# Side-Chain Requirements of a Nanobody Directed at a VapC Toxin

The target was a type II toxin-antitoxin system VapC family toxin from Coriobacteriia.

Target sequence: MIYLDTSTCVGLLRGDISVSPATMHSIAPTELGIPVVVESELLIAATQSRDAERNTQIVRQFLLPFDKVPYDSSCCNLHCRIRLHLESVGAPTGTNIIVIAAMAMRHDATLLTCSPDLYRRIPGLKMVECGNDLEESLRLC

Starting nanobody, numbered sequentially along the chain: QVQLVESGGGLVQAGGSLRLSCAASGSIENALYVGWYRQAPGKQRELVAAIFGAGGTKYADSVKGRFTLSRDNAKNTVYLQMNSLKPEDTAVYYCNVWKSGSYWGQGTQVTVSS

Structure prediction before any mutation:
Amino acid sequence: MIYLDTSTCVGLLRGDISVSPATMHSIAPTELGIPVVVESELLIAATQSRDAERNTQIVRQFLLPFDKVPYDSSCCNLHCRIRLHLESVGAPTGTNIIVIAAMAMRHDATLLTCSPDLYRRIPGLKMVECGNDLEESLRLC
Amino acid sequence: QVQLVESGGGLVQAGGSLRLSCAASGSIENALYVGWYRQAPGKQRELVAAIFGAGGTKYADSVKGRFTLSRDNAKNTVYLQMNSLKPEDTAVYYCNVWKSGSYWGQGTQVTVSS
Repeated sequence: MIYLDTSTCVGLLRGDISVSPATMHSIAPTELGIPVVVESELLIAATQSRDAERNTQIVRQFLLPFDKVPYDSSCCNLHCRIRLHLESVGAPTGTNIIVIAAMAMRHDATLLTCSPDLYRRIPGLKMVECGNDLEESLRLC
Repeated sequence: QVQLVESGGGLVQAGGSLRLSCAASGSIENALYVGWYRQAPGKQRELVAAIFGAGGTKYADSVKGRFTLSRDNAKNTVYLQMNSLKPEDTAVYYCNVWKSGSYWGQGTQVTVSS
């Protein structure tokens, strides 16, 4: 199971990240998930863009084939532990980053992100940094 | 740029079958996903079926067990076999490819009479 964060989805939407046949073979047995908070962030960015109506439609259609992962109470203990740990080490971290991490850890998913520094202080998070090529990023999984 | 042309739509009685084809002008082998969407009058476009990469498939719950998505990379073609058709399957069916952007066909009408 691989979860995509907002930075990875933006890279795919802009065409900054390519997909190769070898990468698609390695993904085929692995289900790709989109945390529902990532969907919210993408819709916010699209709504604030200069072509909001068109970009919102593009985001909705991009997301349709993916499993959208809900945030529910099963993640709450992890959310609490992550936040308290980050506070104890003086590492200010946004709520959505902690939610994404808690969801990934709760479901034993690997997070694919283009912004690994946002998650670097969260212990126990399985994480792979995306590159210019999605195949290269997933090879490090 | 990838151009997509759908075919195989038409009028069919309930319980019947149709096979939709989507021919691509270029390679679809390295697409993130390929699939079929549908849109009934006055409704939003919805996913029918998609293939992620070379093999992972997703079906809408309403079509599971009745529709089969496949593709032939050598022919750059995506197929949707539609069996046990129902009046609620009536829609325009669109082929979609995501490959450094989203590409759509013009659609093919499927009409299922009761």

All structures and outcomes reported here were computed predictions, not laboratory measurements.

## 1. Tyr33 to Arg

Mutating Tyr33 to Arg in the binder greatly weakened predicted binding. This CDR1 tyrosine had hydrogen-bonded to the backbone of target Gln61 and Phe62 while resting against Pro65 and Phe66. With arginine, no reliable complex emerged, suggesting that a flexible, charged chain could not replace the ring on this nonpolar patch. The starting design remained the incumbent.

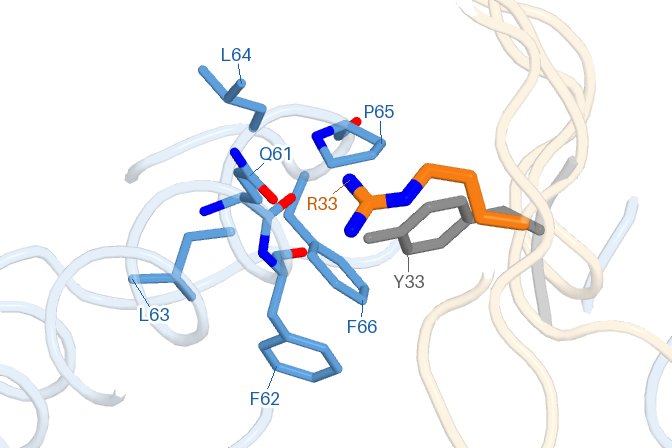
Tyr33 (gray) to Arg (orange), overlaid on the earlier pose, with target residues including Gln61, Phe62, Pro65 and Phe66 in blue. Each close-up shows one of several predicted models, with close polar atoms joined by dashes; some don't hold up in repeat predictions, and the text doesn't count them.

## 2. Phe52 to Ser

According to the prediction, the Phe52 to Ser candidate bound far worse than the incumbent. In CDR2, Phe52 had also covered target Pro65 and Phe66. The candidate could not be placed with confidence and was discarded; a small, polar serine probably left too much of that surface bare.

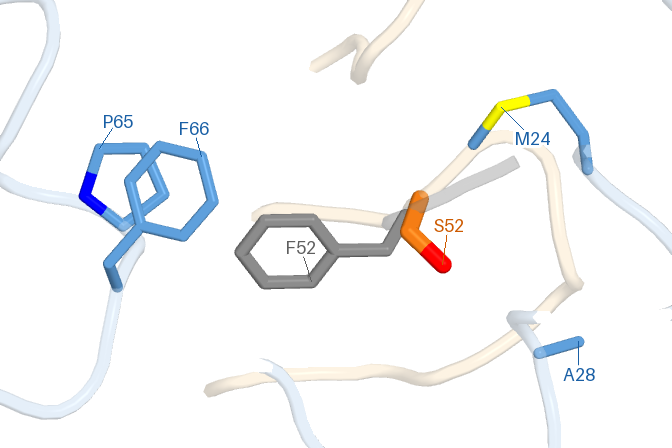
Phe52 to Ser, overlaid on the earlier pose, with target Met24, Ala28, Pro65 and Phe66.

## 3. Gly55 to Val

There was reason to expect that Gly55 to Val made binding stronger. The CDR2 glycine had made no stable contact, whereas valine reached target Thr30 and Leu138. The binder shifted, bringing its Phe52 onto target Leu32 and its Trp98 onto target Gln61, to which binder Ser102 now hydrogen-bonded. These gains apparently outweighed the packing lost by binder Asn30 and Ala54, and the candidate became the incumbent.

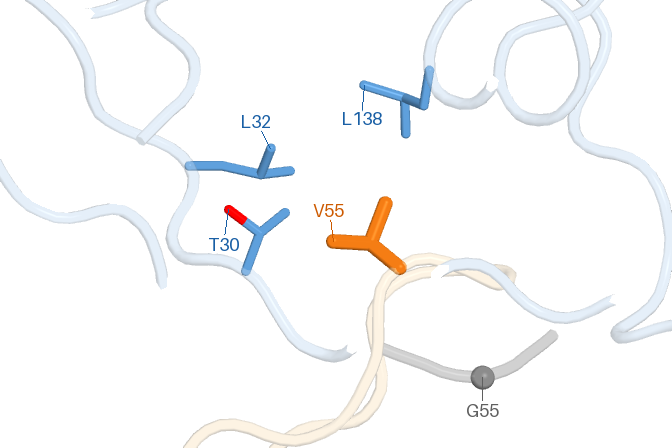
Gly55 to Val, with the old binder overlaid on the new pose, beside target Thr30, Leu32 and Leu138.

## 4. Mutations at positions 30, 33, 53 and 102

When Asn30 to Tyr, Tyr33 to Leu, Gly53 to Phe and Ser102 to His were introduced, the computed verdict was severe impairment. No dependable pose remained. Binder Asn30 and Gly53 had only grazed the target, but Tyr33 and Ser102 had supplied hydrogen bonds. Losing the tyrosine was a plausible cause, though not an isolated one, and none of the mutations was kept.

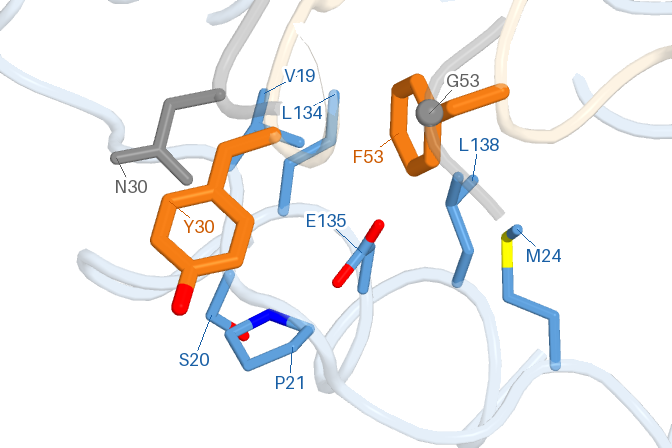
Gly53 to Phe and Asn30 to Tyr, with target residues including Val19, Pro21, Met24 and Glu135.

## 5. Ser100 to Leu

Modelled binding with Ser100 to Leu improved. The CDR3 serine had lacked a consistent partner, and leucine only brushed the target from Leu12 to Gly15, while framework Trp104 gained packing against target Gln61. Such light contacts explained the gain only partly. Leu100 was carried forward alongside Val55.

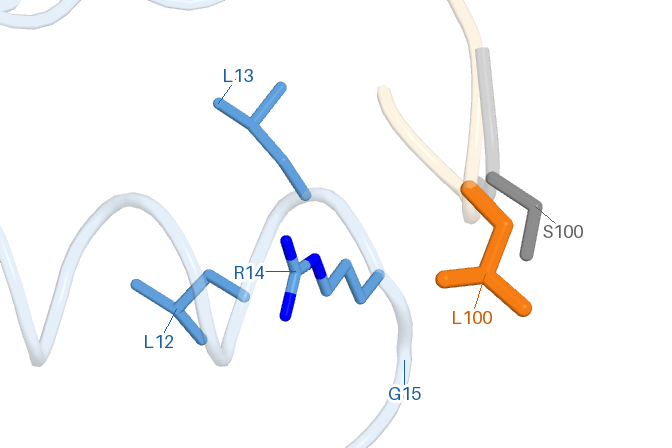
Ser100 to Leu, with target Leu12, Leu13, Arg14 and Gly15.

## 6. Gly101 to Glu

Next came Gly101 to Glu, which was predicted to worsen binding sharply and was rejected. This CDR3 glycine had no steady hold on the target, so the contacts did not explain why a credible pose disappeared. The loop may have needed glycine's flexibility or small size.

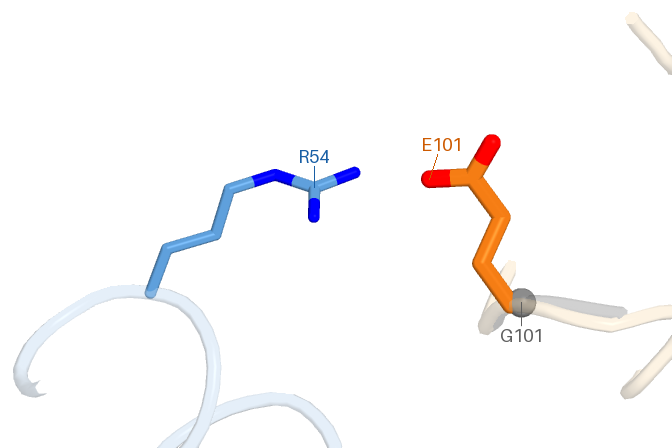
Gly101 to Glu, with target Arg54.

## 7. Mutations at positions 32, 53, 54 and 98

Together, Leu32 to Ile, Gly53 to Leu, Ala54 to Gly and Trp98 to Phe in the binder weakened predicted binding. Leu53 found new hydrophobic partners in target Leu4, Leu12, Val19, Leu32 and Leu134. However, binder position 32 lost target Val19, position 54 its backbone hydrogen bond to target Glu135, and position 98 target Ile58. Binder Tyr33 also lost its bond to target Phe62, and Val55 some of its packing. The scattered losses seemingly outweighed the gain, and the incumbent stood.

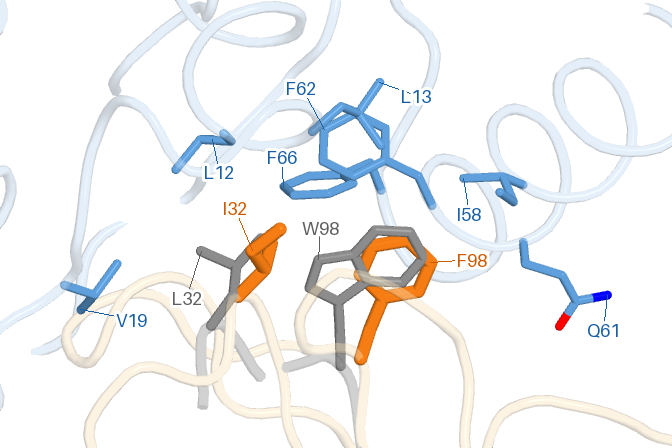
Binder Trp98 to Phe and Leu32 to Ile, with target residues including Leu12, Val19, Ile58 and Phe62.

## 8. Phe52 to Leu

The prediction had the Phe52 to Leu candidate binding worse than the incumbent. Leucine still met target Pro65 and Phe66 but no longer reached target Leu32, and other losses included the hydrogen bond from binder Tyr33 to target Phe62. The mutation was not adopted. Its penalty was milder than serine's had been, implying that both nonpolar character and size mattered here.

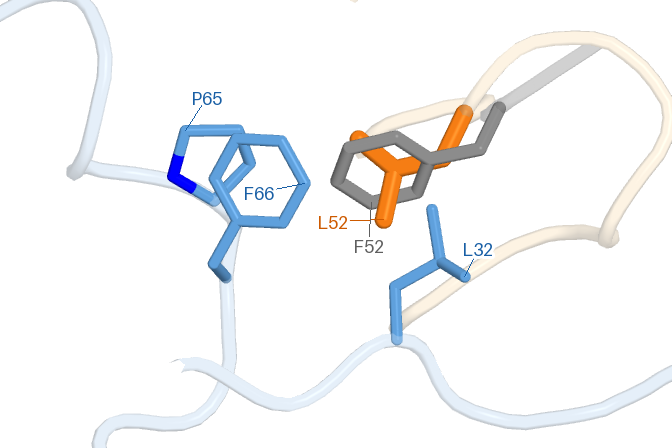
Phe52 to Leu, with target Leu32, Pro65 and Phe66.

## 9. Mutations at positions 32, 52, 53 and 56

There were grounds to expect that binder Leu32 to Val, Phe52 to Leu, Gly53 to Leu and Gly56 to Val jointly made binding stronger. In a shifted pose, Leu53 settled among target Leu4, Leu12, Val19, Met24 and Leu32, and Val56 lay along target Pro29 to Leu32; the glycines had offered little or no contact. The smaller Val32 retained only target Leu12, Leu52 kept target Pro65 and Phe66, and Val55 moved from target Thr30 and Leu32 to Met24.

The added nonpolar surface in CDR2 plausibly drove the gain, but no single mutation could be credited: Leu52 had been unfavorable alone, and Leu53 had appeared in a losing combination. All four entered the new incumbent.

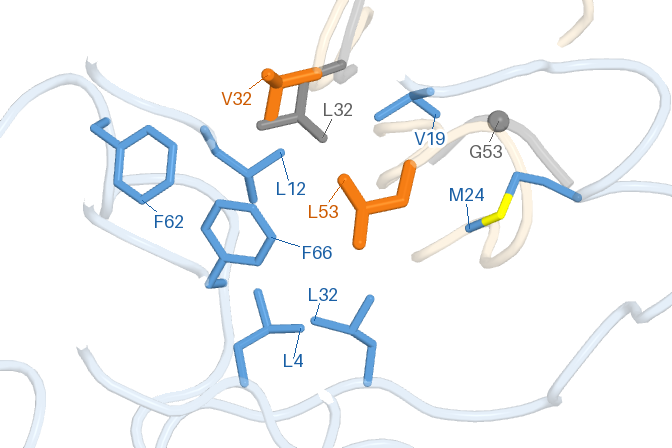
Binder Gly53 to Leu and Leu32 to Val, with target residues including Leu4, Leu12, Val19, Met24 and Leu32.

## 10. Leu53 to Ile

When Leu53 to Ile was introduced, the predicted verdict was essentially no change. Isoleucine kept target Val19, Met24 and Leu32 and exchanged Leu4 and Leu12 for Phe66. This hydrophobic patch appeared to accept either isomer, and Leu53 stayed.

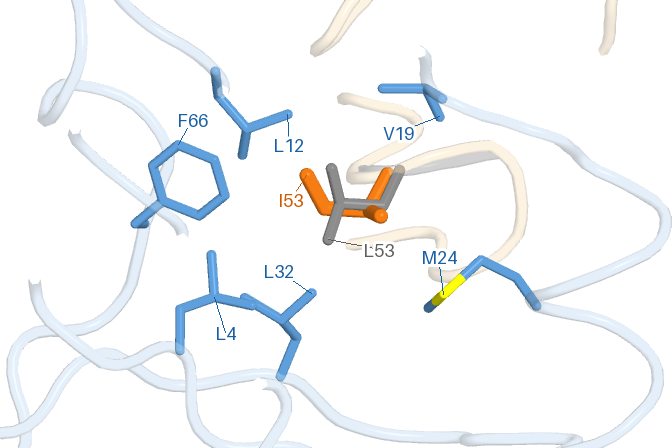
Leu53 to Ile, with target Leu4, Leu12, Val19, Met24, Leu32 and Phe66.

## 11. Trp98 to Tyr

Computed binding with Trp98 to Tyr held roughly level. The smaller CDR3 ring remained on target Gln61 and Phe62 but gave up Leu13 and Ile58. Binder Val32 gained contact with target Phe62, perhaps in compensation. The incumbent kept Trp98.

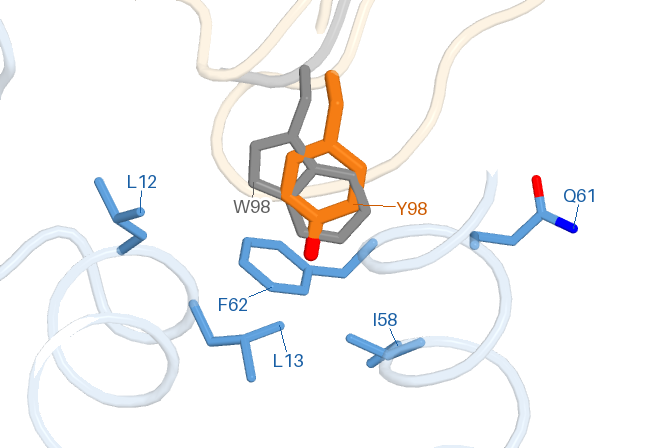
Trp98 to Tyr, with target Leu12, Leu13, Ile58, Gln61 and Phe62.

## 12. Ala54 to Ser

The next mutation was Ala54 to Ser, which left predicted binding about the same. Alanine had leaned on target Pro21, whereas serine found no lasting partner, so that CDR2 contact probably contributed little. Ala54 was retained.

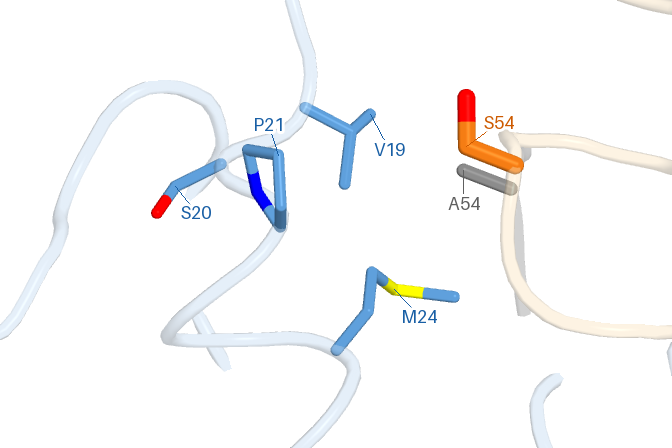
Ala54 to Ser, with target Val19, Ser20, Pro21 and Met24.

## 13. Lys58 to Leu

Changing Lys58 to Leu in the binder severely weakened modelled binding. The CDR2 lysine had formed a salt bridge with target Asp67 and a hydrogen bond to the Pro65 backbone. Leucine could make neither, the pose moved, and binder Leu53 lost target Val19. The charged amine thus seemed to help position the binder, and Lys58 was preserved.

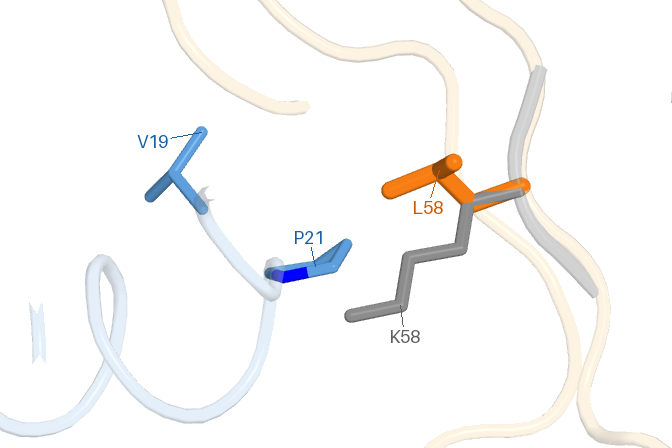
Lys58 to Leu, with the old binder overlaid on the new pose and target Val19 and Pro21 drawn.

## 14. Mutations at positions 30, 33, 53 and 100

According to the prediction, the candidate combining Asn30 to Arg, Tyr33 to Leu, Leu53 to Glu and Leu100 to Phe bound far worse than the incumbent. It yielded no trustworthy complex and was dropped. Binder positions 30 and 100 had been peripheral. The likelier, though unseparated, causes were the loss of Tyr33's hydrogen bonds and a carboxylate placed where Leu53 had met hydrophobic target residues.

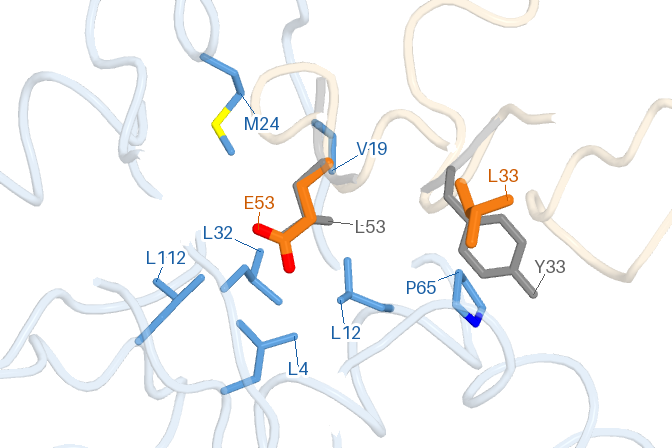
Leu53 to Glu and Tyr33 to Leu, overlaid on the earlier pose, with target residues including Leu4, Val19, Met24 and Pro65.

## 15. Mutations at positions 33, 53, 55 and 58

There was reason to expect that Tyr33 to Phe, Leu53 to Phe, Val55 to Tyr and Lys58 to His made binding much weaker. No convincing pose was found, and the incumbent was unchanged. The candidate lacked the Tyr33 hydroxyl and the dependable charge of Lys58, while rings at 53 and 55 may have crowded target Met24. These effects could not be disentangled.

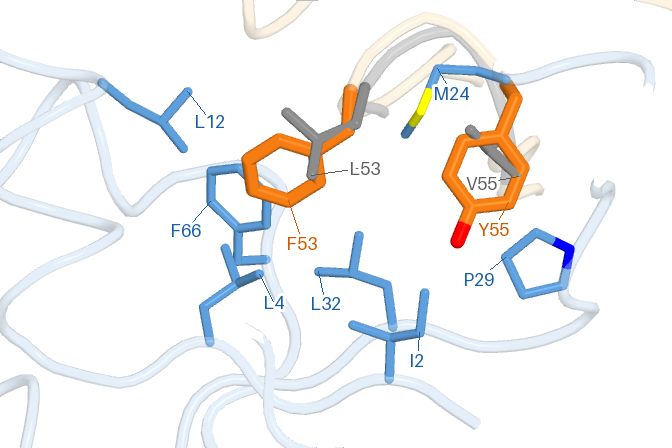
Leu53 to Phe and Val55 to Tyr, overlaid on the earlier pose, with target residues including Leu4, Met24, Pro29 and Leu32.

## The final design and the target's preferences

Candidate 9 was the best overall, with a confidently modelled interface and far better predicted binding than the starting nanobody. It carried Leu32 to Val, Phe52 to Leu, Gly53 to Leu, Gly55 to Val, Gly56 to Val and Ser100 to Leu.

Final sequence: QVQLVESGGGLVQAGGSLRLSCAASGSIENAVYVGWYRQAPGKQRELVAAILLAVVTKYADSVKGRFTLSRDNAKNTVYLQMNSLKPEDTAVYYCNVWKLGSYWGQGTQVTVSS

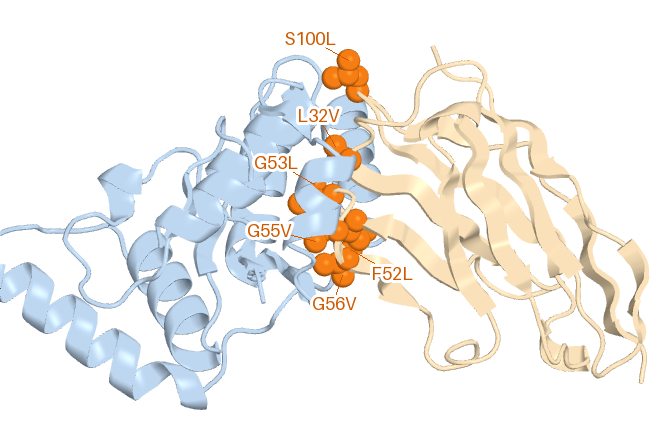
The final complex, with the target pale blue, the binder pale orange and side chains that differ from the start as orange spheres.

The predictions favored broad hydrophobic coverage held in place by polar anchors. Binder Tyr33 joined ring packing with hydrogen bonds to the target backbone at Gln61 and Phe62, and binder Lys58 paired with target Asp67. In CDR2, they favored a large nonpolar residue at 52 over target Pro65 and Phe66, leucine or isoleucine at 53, and valines at 55 and 56, although Val56 was tested only in combination. In CDR3, tryptophan or tyrosine served at 98 against target Gln61 and Phe62, and leucine was preferred to serine at 100.

The predictions argued against arginine at binder position 33, serine at 52, leucine at 58 and glutamate at 101. Charged or aromatic residues at 53 were also suspect, but on the evidence of combined mutations alone.